Target, F-box only protein 41-like from Dermacentor (possibly a single domain of it): MLGKCWPELQVLCIGGRNLTLASLCCILRSCVNLSSFEIDRGRDIDEGSAAVLAEAGLQRIQQLYLTHTVISPGAVMILHGGCPRLKNISVVLHRRDFDSSSAFSNFVAGFRALQQTAPFDTFVRLGFTDEQEYLAEEKK

Starting design, an antibody Fv: VH: QVQLQQSGPELVRPGVSVKISCKGSGYNFQQSLIHWVKQSHAESLEWIGVIIPIFHYANYNQKFKDKATMTVDISSSTAYLELARLTSEDSAIYYCARRDRAHRYLDYWGQGTLVTVSS VL: DIVMTQTPKFLLVSAGDKVTITCKASQSITNYLTWYQQKPGQSPKLLIYYISNRYTGVPDRFTGSGYGTDFTFTISTVQAEDLAVYFCQQDTLLKITFGGGTKVEIK

Predicted complex (target, then binder):
């Protein structure tokens, strides 16, 4: 990792096919003033990687944006419980990470409920990696 | 103020299922986490799993994946633990416990539900 | 899985004695260690969180220390009302694990 961190950095967007968990952790540990973090075209985030990221520095982050980066429902649970300062989150879900269509729909409804009850300056956003699958759910 | 009220004791035969309730009051039920814990004897606490009510999402200890099902009813602020195909090894006290999202400890516990599986 | 090894299993002490209970984690849990008290016939009660912070209403005689893998819980001067089973717990976000418990009896 050649990540030289600017210690005063508060906002970072990073991404690419070579972005590793170790690289993300190094950035989070080095950029201690980071409050807004975006991952673009990152590897899928599962429960284990979410827990490691939380301990590395995500627990300090107020805004997390995942763009073209899938997160599992278990990982969302980890971030919910491990990142108490998180006010704004944008996630990308994949239907295949759920046991059933109803489990997927219930989880999505939870995010929609958070959006409706969030404070004025707080956002919860959803994205879907497989838009065809999402549109098929809407037709049912 | 914060209370977790569990359903009463269960005496059941082997092979049946039981469903335990845990009603939360005095806090924001849907944004807190509910953990379930099994106590087989005085010096044995086992974590069964955790459920996040707003997502209807449960994460289980692998040991209990085929035994336990956790659900919630947000409108009644109630969490449920269902235990399937009971055997004598399932005889225990079952607790629900609350975890505030901001903390990594269980600050409020239900009174416990005794489940006895008899021959 | 993180194994929490709690010792001793049993203590018989006199009122006024010092009680020391240890928990060892099979791998580092940093500072995410909690101590609970369970009196006979009651549910567990939170005593100490994040190694050394006393929960609201917990008397000063209860203290905790440690970091990483080795943790200690102390009752400086045991009172009759401290008869209980004491448990440590870790939370690494993936799984909660409890220690095996320590039964403290007062003679």
């Amino acid at each position: 990792m050649l990540g030289k961190c600017w210690p005063e950095l508060q906002v970072l967007c990073i991404g690419g096919r070579n972005l590793t968990l170790a690289s993300l952790c190094c950035i989070l540990r080095s950029c201690v003033n980071l409050s807004s973090f975006e991952i673009d075209r990152g590897r899928d985030i599962d429960e284990g990687s979410a827990a490691v990221l939380a301990e590395a520095g995500l627990q300090r982050i107020q805004q997390l944006y995942l763009t073209h980066t899938v997160i599992s429902p278990g990982a969302v649970m980890i971030l919910h419980g491990g990142c108490p300062r998180l006010k704004n989150i944008s996630v990308v879900l994949h239907r295949r990470d759920f046991d059933s269509s109803s489990a997927f729909s219930n989880f999505v409804a939870g995010f929609r409920a958070l959006q409706q009850t969030a404070p004025f300056d707080t956002f919860v956003r959803l994205g879907f990696t497989d838009e065809q699958e999402y549109l098929a759910e809407e037709k049912k | 103020q914060v209370q977790l009220q569990q359903s009463g004791p269960e005496l059941v035969r082997p092979g049946v299922s039981v469903k335990i309730s845990c009603k939360g009051s005095g806090y924001n039920f849907q944004q807190s986490l509910i953990h379930w814990v099994k106590q087989s004897h005085a010096e044995s606490l086992e974590w069964i799993g955790v459920i996040i009510p707003i997502f209807h999402y449960a994460n289980y200890n692998q040991k209990f994946k085929d035994k336990a099902t956790m659900t919630v009813d947000i409108s009644s602020s109630t969490a449920y633990l269902e235990l399937a195909r009971l055997t004598s090894e399932d005889s225990a006290i079952y607790y629900c416990a609350r975890r505030d999202r901001a903390h990594r400890y269980l600050d409020y516990w239900g009174q416990g539900t005794l489940v006895t599986v008899s021959s | 899985d993180i194994v929490m090894t709690q010792t001793p299993k049993f203590l018989l002490v006199s009122a006024g004695d010092k009680v020391t209970i240890t928990c060892k984690a099979s791998q580092s849990i940093t500072n995410y260690l909690t101590w609970y008290q369970q009196k006979p016939g009651q549910s567990p009660k939170l005593l100490i969180y994040y190694i050394s912070n006393r929960y609201t209403g917990v008397p000063d005689r209860f203290t905790g220390s440690g970091y990483g893998t080795d943790f200690t819980f102390t009752i400086s001067t045991v009172q009759a009302e401290d008869l209980a089973v004491y448990f440590c717990q870790q939370d690494t976000l993936l799984k909660i694990t409890f220690g095996g418990g320590t039964k403290v009896e007062i003679k």

The site is a mostly helical surface of the target. Its middle is formed by M77, I78, H80, G81 and G82, followed by a loop containing C83, P84 and L86. A largely nonpolar patch of F107, G110, F111, A113 and L114 lies on one side, and a more polar stretch with E47, A51, E55 and Q59 on the other. Binder residues carry the prefix H: or L: for the heavy or light chain and are numbered sequentially along each chain, not by an antibody scheme. Residues without a prefix belong to the target. All structures and binding outcomes described here are computed predictions, not measurements.

In the starting design, CDR-H2 covers M77, H80 and the nonpolar patch, mainly through H:I52, H:I54, H:F55 and H:Y57. In CDR-H3, H:R99 and H:R101 hydrogen-bond to the target backbone, and H:R104 forms a salt bridge with E55. The light chain adds a hydrogen bond from L:Y32 to Q59, while L:L93 and L:L94 lie against the surface around A51. Each round modifies the best design so far, called the template, and is compared with it.

Round 1 introduces H:L33F in CDR-H1, and predicted binding is improved. The leucine only grazes H80, whereas the phenylalanine rests against both H80 and G81. Glycine has no side chain and leaves the helix backbone exposed, so a broad, flat ring plausibly covers a surface that leucine cannot quite reach. Other contacts adjust: H:F55 gains M77 and loses L114, H:Y57 loses P73, and L:L94 gains I78. This variant becomes the template.

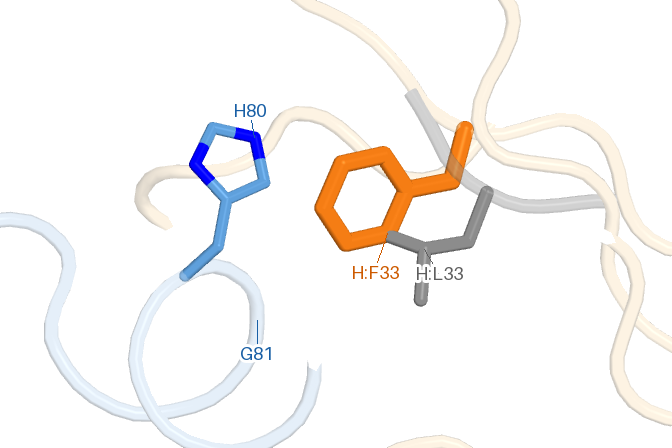
H:L33F beside H80 and G81, with the old side chain in gray, the new one in orange and target residues in blue. Each close-up shows one of several predicted models, with close polar atoms joined by dashes; the discussion ignores those that don't recur across predictions.

Round 2 combines H:R99E/H:A102V in CDR-H3, and the pair is predicted to diminish binding sharply. In the template, H:R99 hydrogen-bonds to the backbone of G81, and H:A102 is at the very edge of contact with P84. The variant cannot be placed on the target with confidence, so its contacts are unknown. Glutamate reverses the charge and cannot donate a hydrogen bond to a backbone carbonyl, which is a possible cause, but its effect cannot be separated from that of the valine. The template is retained.

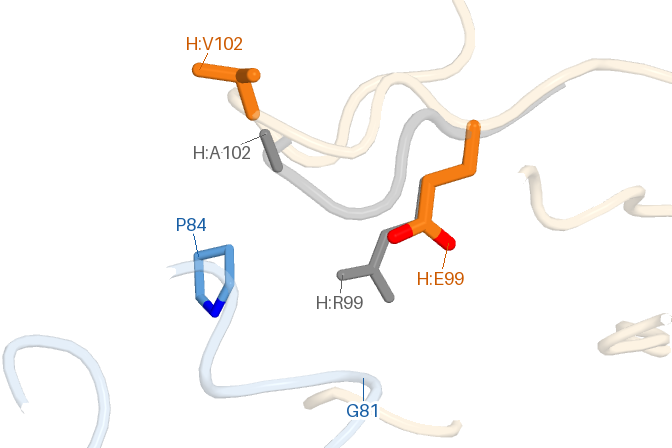
H:R99E/H:A102V near G81 and P84, with the variant laid onto the template's pose.

Round 3 tests H:R99V alone, which strongly underperforms in silico. The hydrogen bond to G81 disappears, the valine makes no lasting contact with the target, and L:L93 loses its contact with G82. Because this is a single substitution, the loss can be assigned to position H:99. A short nonpolar side chain apparently cannot replace a long one that delivers a hydrogen-bond donor to the target backbone. The arginine stays.

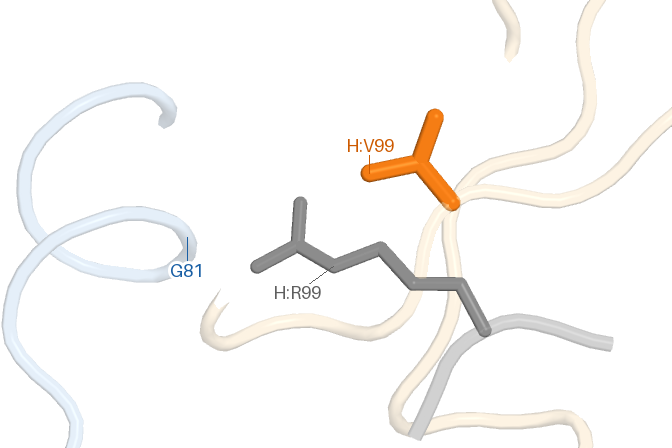
H:R99V near G81.

In round 4, H:Y57D/L:L93F leaves the design far less likely to bind, by the model. The template's H:Y57, in CDR-H2, lies against M77, and L:L93, in CDR-L3, sits among A51, E55, I78 and G82. No reliable pose emerges for the variant. Aspartate would exchange an aromatic face for a small charged group next to a methionine, and phenylalanine may be too bulky for the space that leucine occupies. Either could be responsible, and neither is kept.

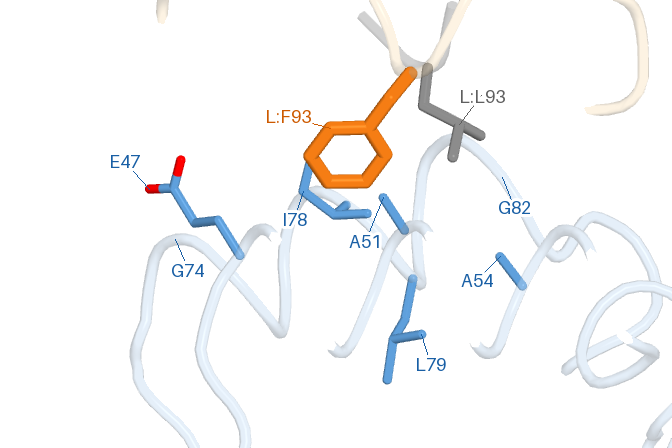
L:L93F, laid onto the template's pose, among target residues including A51, A54, I78 and G82.

Round 5 replaces two CDR-H3 arginines with H:R101V/H:R104Q, and predicted binding is greatly reduced. In the template, H:R101 leans on H80 and hydrogen-bonds to the backbone of H80, C83 and L86, where the helix runs into the loop. H:R104 pairs with E55. Valine has no side-chain donor, and glutamine, although polar, has no charge with which to form a salt bridge. The variant's position on the target is uncertain, and the share of each substitution in the loss is unresolved. Both arginines remain in the template.

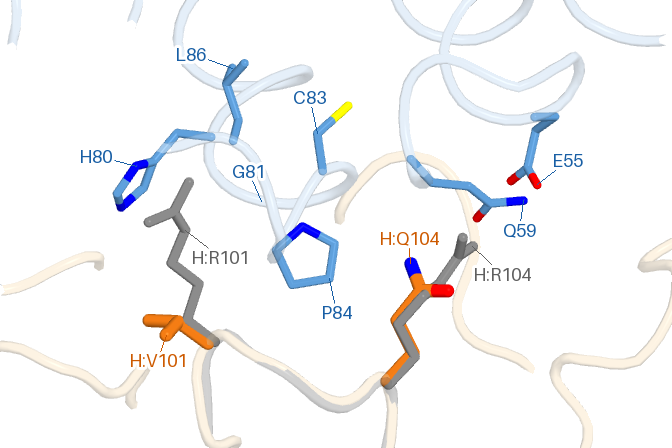
H:R101V/H:R104Q on the template's pose, with E55, Q59, H80, C83, P84 and L86.

Round 6 makes H:F55L/L:L94Y, a combination expected to hurt binding severely. H:F55 is the center of the CDR-H2 contact, nestled among M77, H80, F107, G110 and F111, while L:L94 touches I78. Leucine is still hydrophobic but is smaller and not aromatic, so it may fill this hollow less well. Tyrosine at L:94 adds bulk and a hydroxyl group beside a nonpolar residue. With both changed and no dependable pose to inspect, these explanations remain tentative. The pair is discarded.

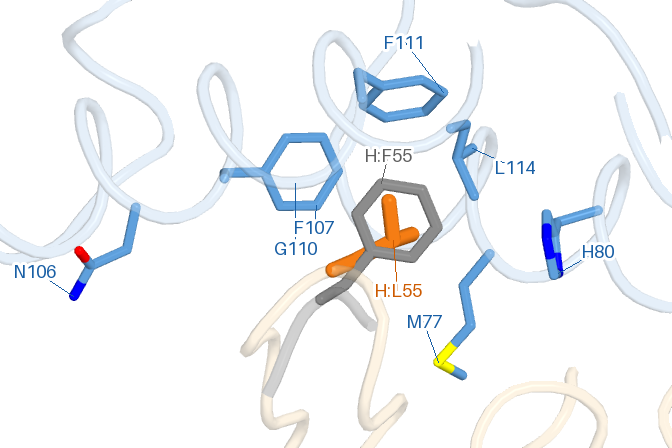
H:F55L among M77, H80, N106, F107, G110, F111 and L114.

Round 7 introduces H:Y57K/H:R101K, and the variant falls far below the template in silico. The substitutions remove the ring that covers M77 and the guanidinium group that bonds to the backbone of H80, C83 and L86. Lysine preserves the positive charge at H:101 but has a different donor geometry, and at H:57 it places a charge beside a nonpolar surface. The model finds no convincing placement, and this round alone cannot say which lysine matters more. The template is unchanged.

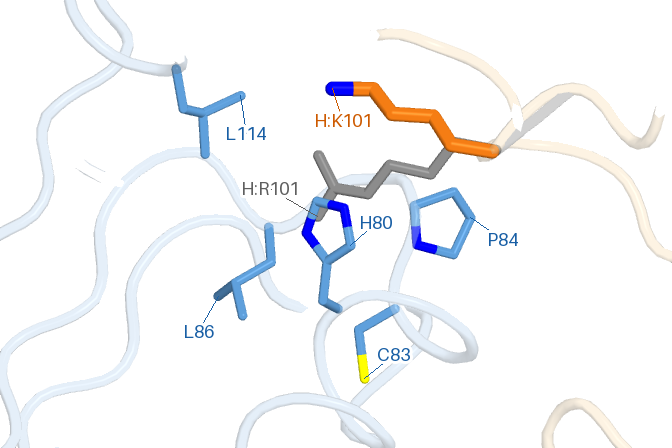
H:R101K, laid onto the template's pose, near H80, C83, P84 and L86.

In round 8, the single substitution L:Y32R in CDR-L1 is predicted to diminish binding by a wide margin. The tyrosine hydrogen-bonds to Q59 in the template, whereas the arginine variant has no trustworthy pose. Arginine can also form hydrogen bonds, and the acidic E55 is nearby, but these features are evidently not enough. The rigid ring may hold its hydroxyl in a position that a flexible side chain does not reproduce, or the added charge may sit poorly near H:R104, which already engages E55. The tyrosine is kept.

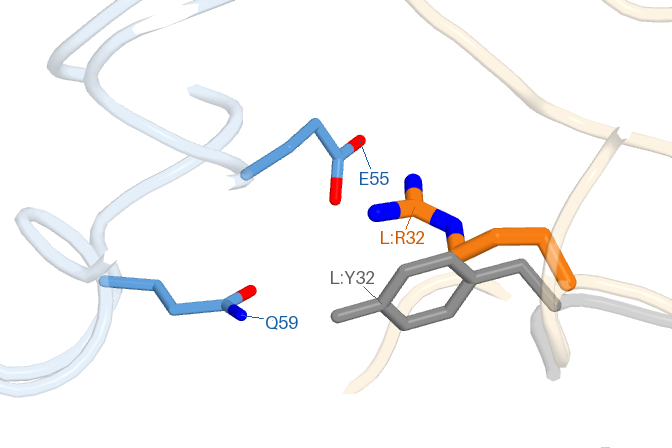
L:Y32R near E55 and Q59, shown on the template's pose.

Round 9 pairs H:I52H/H:R101G, and predicted binding is strongly reduced. Here the variant still docks, but in a shifted position. In CDR-H2, the histidine at H:52 touches M77, where the isoleucine touched H80. The glycine at H:101 only brushes G81, and the arginine's bonds to the backbone of H80, C83 and L86 are gone. H:R99 also loses its bond to G81, H:H56 leaves N106, and L:L94 moves from I78 to E47. New contacts of H:F33 with M77 and of H:Y57 with P73 do not compensate. The pattern suggests that the backbone bonds help hold the Fv in register, although the histidine may also contribute to the shift. Neither substitution is carried forward.

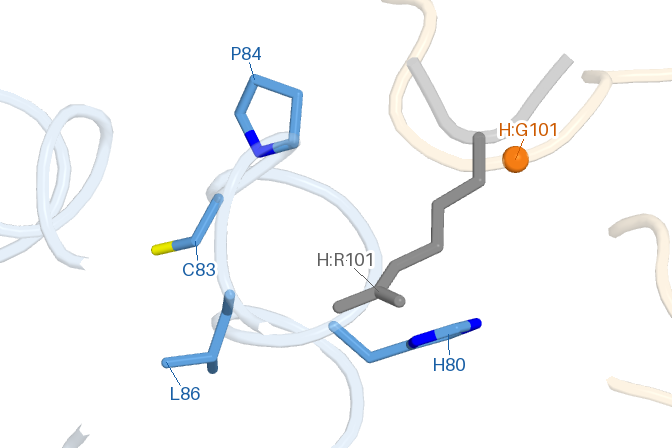
H:R101G near H80, C83, P84 and L86.

Round 10 changes adjacent CDR-H2 residues with H:I54H/H:F55A, which makes the design much less likely to bind, by the model. In the template, H:I54 covers G110, A113 and L114, and H:F55 fills the neighboring hollow between M77, H80, F107, G110 and F111. Histidine is more polar than isoleucine, and alanine removes the ring altogether. The variant yields no reliable complex. The result is consistent with a need for nonpolar bulk over this patch, without isolating either position, and the template stands.

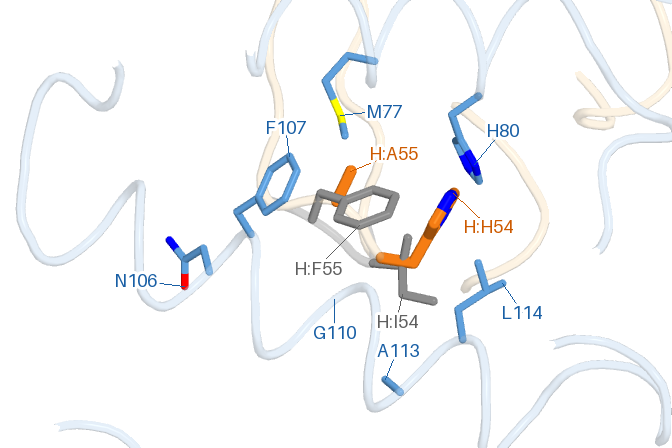
H:I54H/H:F55A laid onto the template's pose, facing M77, H80, F107, G110, A113 and L114.

Round 11 applies H:R99S/L:L93K, and the expected effect is a large loss of binding. Serine is probably too short to reach the G81 backbone as the arginine does. Lysine at L:93 could in principle approach E55, but it also brings a charge into the mostly nonpolar space bounded by A51, I78 and G82. The pose is too uncertain to check either idea. Since replacing H:R99 alone is already damaging in round 3, this result says little about L:93 itself. Both substitutions are dropped.

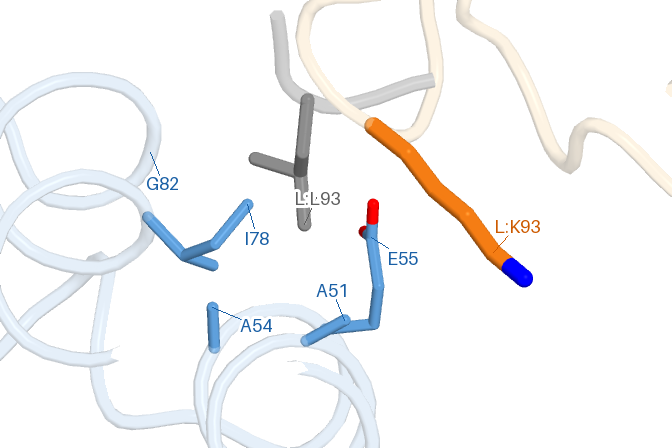
L:L93K on the template's pose, among A51, A54, E55, I78 and G82.

Round 12 introduces L:T92S/L:I96N in CDR-L3, and the variant outperforms the template in silico. Neither position makes a persistent contact with the target before or after the change, so the contacts do not explain the gain. The two residues flank L:L93 and L:L94 and might influence how the loop presents them, but this is conjecture. Both substitutions enter the template, with the credit undivided.

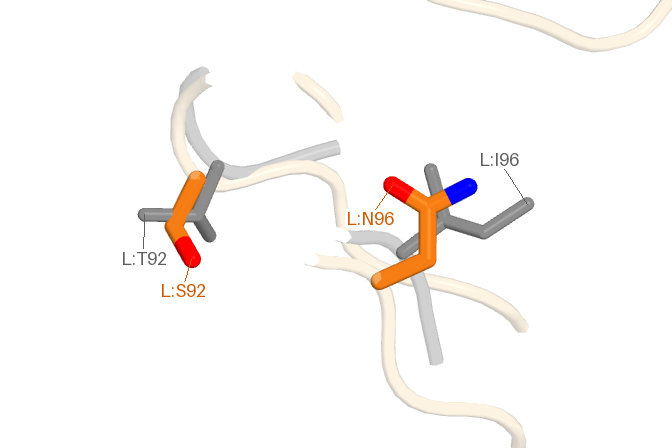
L:T92S/L:I96N, with no target residue close enough to be drawn.

Round 13 tests H:R101K by itself, and predicted binding is greatly reduced. In the current template, the arginine rests on H80 and hydrogen-bonds both to that residue's side chain and to the backbone of H80 and C83. With lysine, the model no longer settles on a pose. Positive charge alone is therefore insufficient. The likely requirement is the flat guanidinium group, which can donate hydrogen bonds in several directions while lying against the histidine. This reading also fits the valine, lysine and glycine variants of rounds 5, 7 and 9. The arginine is retained.

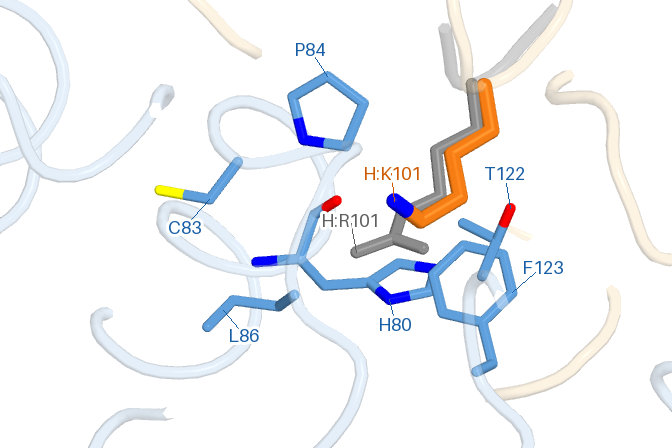
H:R101K laid onto the template's pose, with nearby target residues including H80, C83, P84 and L86.

Round 14 makes the conservative substitution H:I54L, and predicted binding is essentially unchanged. Leucine keeps the contacts with G110 and L114 but not the one with A113, while H:I52 picks up M77 and H:Y57 picks up G74. The position appears to tolerate a different branching pattern when size and hydrophobicity are preserved. With no clear advantage for leucine, the template keeps isoleucine.

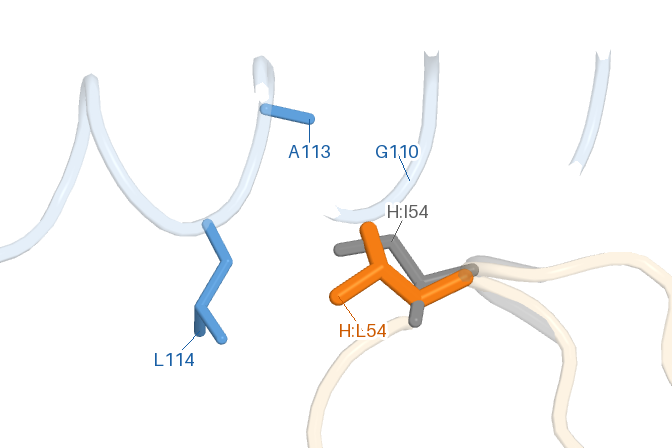
H:I54L beside G110, A113 and L114.

In round 15, H:R99M is expected to hurt binding considerably. Methionine makes no stable contact with the target, so the bond to the G81 backbone is lost, and H:R101 also loses its hydrogen bond to the H80 side chain. Methionine is long and flexible like arginine, which suggests that length is not enough. Taken with the glutamate, valine and serine variants, the result points to a need for both reach and a polar, positively charged tip that can donate a hydrogen bond. H:R99 stays in place.

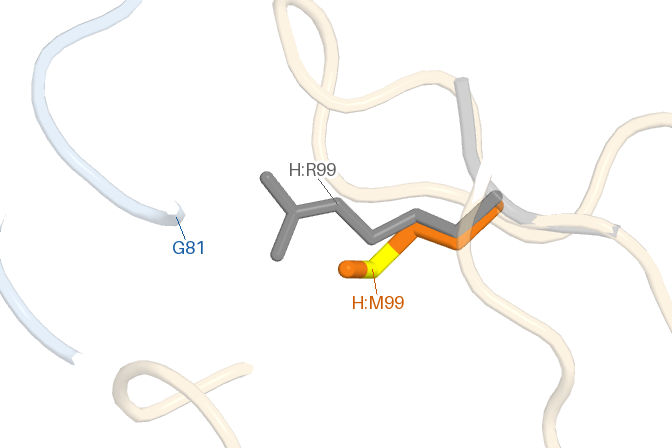
H:R99M near G81.

Round 16 combines H:P53T in CDR-H2 with H:A102D in CDR-H3, and the pair is predicted to boost binding. The aspartate packs against P84, which the alanine only skims. This is not a charge pairing, since proline is uncharged, and any benefit may simply come from the longer side chain. Position H:53 has no regular contact with the target as either proline or threonine, but the neighboring H:I52 gains M77, perhaps because the loop relaxes without the proline. Neither substitution is tested alone, and both are carried forward.

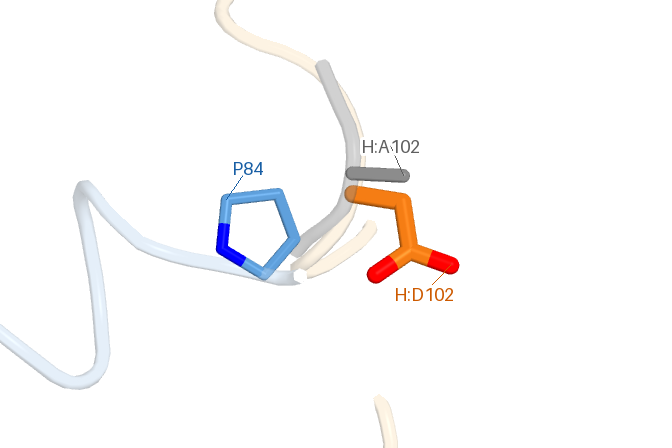
H:A102D beside P84.

The round 16 variant is the best design overall. It differs from the start by H:L33F/H:P53T/H:A102D/L:T92S/L:I96N, far outperforms it in silico, and has a confidently predicted interface.

Final design: VH: QVQLQQSGPELVRPGVSVKISCKGSGYNFQQSFIHWVKQSHAESLEWIGVIITIFHYANYNQKFKDKATMTVDISSSTAYLELARLTSEDSAIYYCARRDRDHRYLDYWGQGTLVTVSS VL: DIVMTQTPKFLLVSAGDKVTITCKASQSITNYLTWYQQKPGQSPKLLIYYISNRYTGVPDRFTGSGYGTDFTFTISTVQAEDLAVYFCQQDSLLKNTFGGGTKVEIK

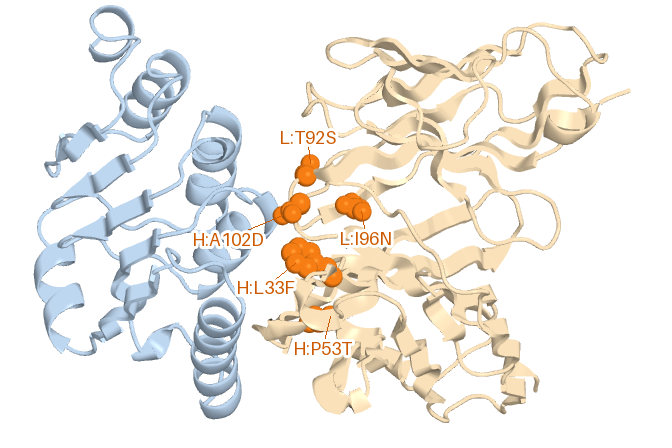
The final complex, with the target in pale blue, the binder in pale orange and the side chains that differ from the start as orange spheres.

For this target, the predictions favor a binder that bonds to the exposed backbone around H80 and G81 and covers the adjacent nonpolar surface. The clearest requirements, each supported by single substitutions, are arginine at H:99 and H:101 and tyrosine at L:32, facing Q59. Phenylalanine is preferred over leucine at H:33, against H80 and G81, and either isoleucine or leucine serves at H:54, over G110 and L114. Evidence from paired substitutions supports keeping H:F55 in the hollow by F107 and F111, H:I52 and H:Y57 on M77, L:L93 and L:L94 on I78, and H:R104 opposite E55. The predictions disfavor replacing the backbone-binding arginines, even with lysine at H:101 or methionine at H:99, and exchanging L:Y32 for arginine. Less directly, they argue against shrinking the aromatic residues of CDR-H2 or putting charges on the nonpolar contacts. The modelled gains come from leaving these anchors intact while extending marginal contacts, as at H:33 and possibly H:102, and varying nearby loop positions that do not touch the target.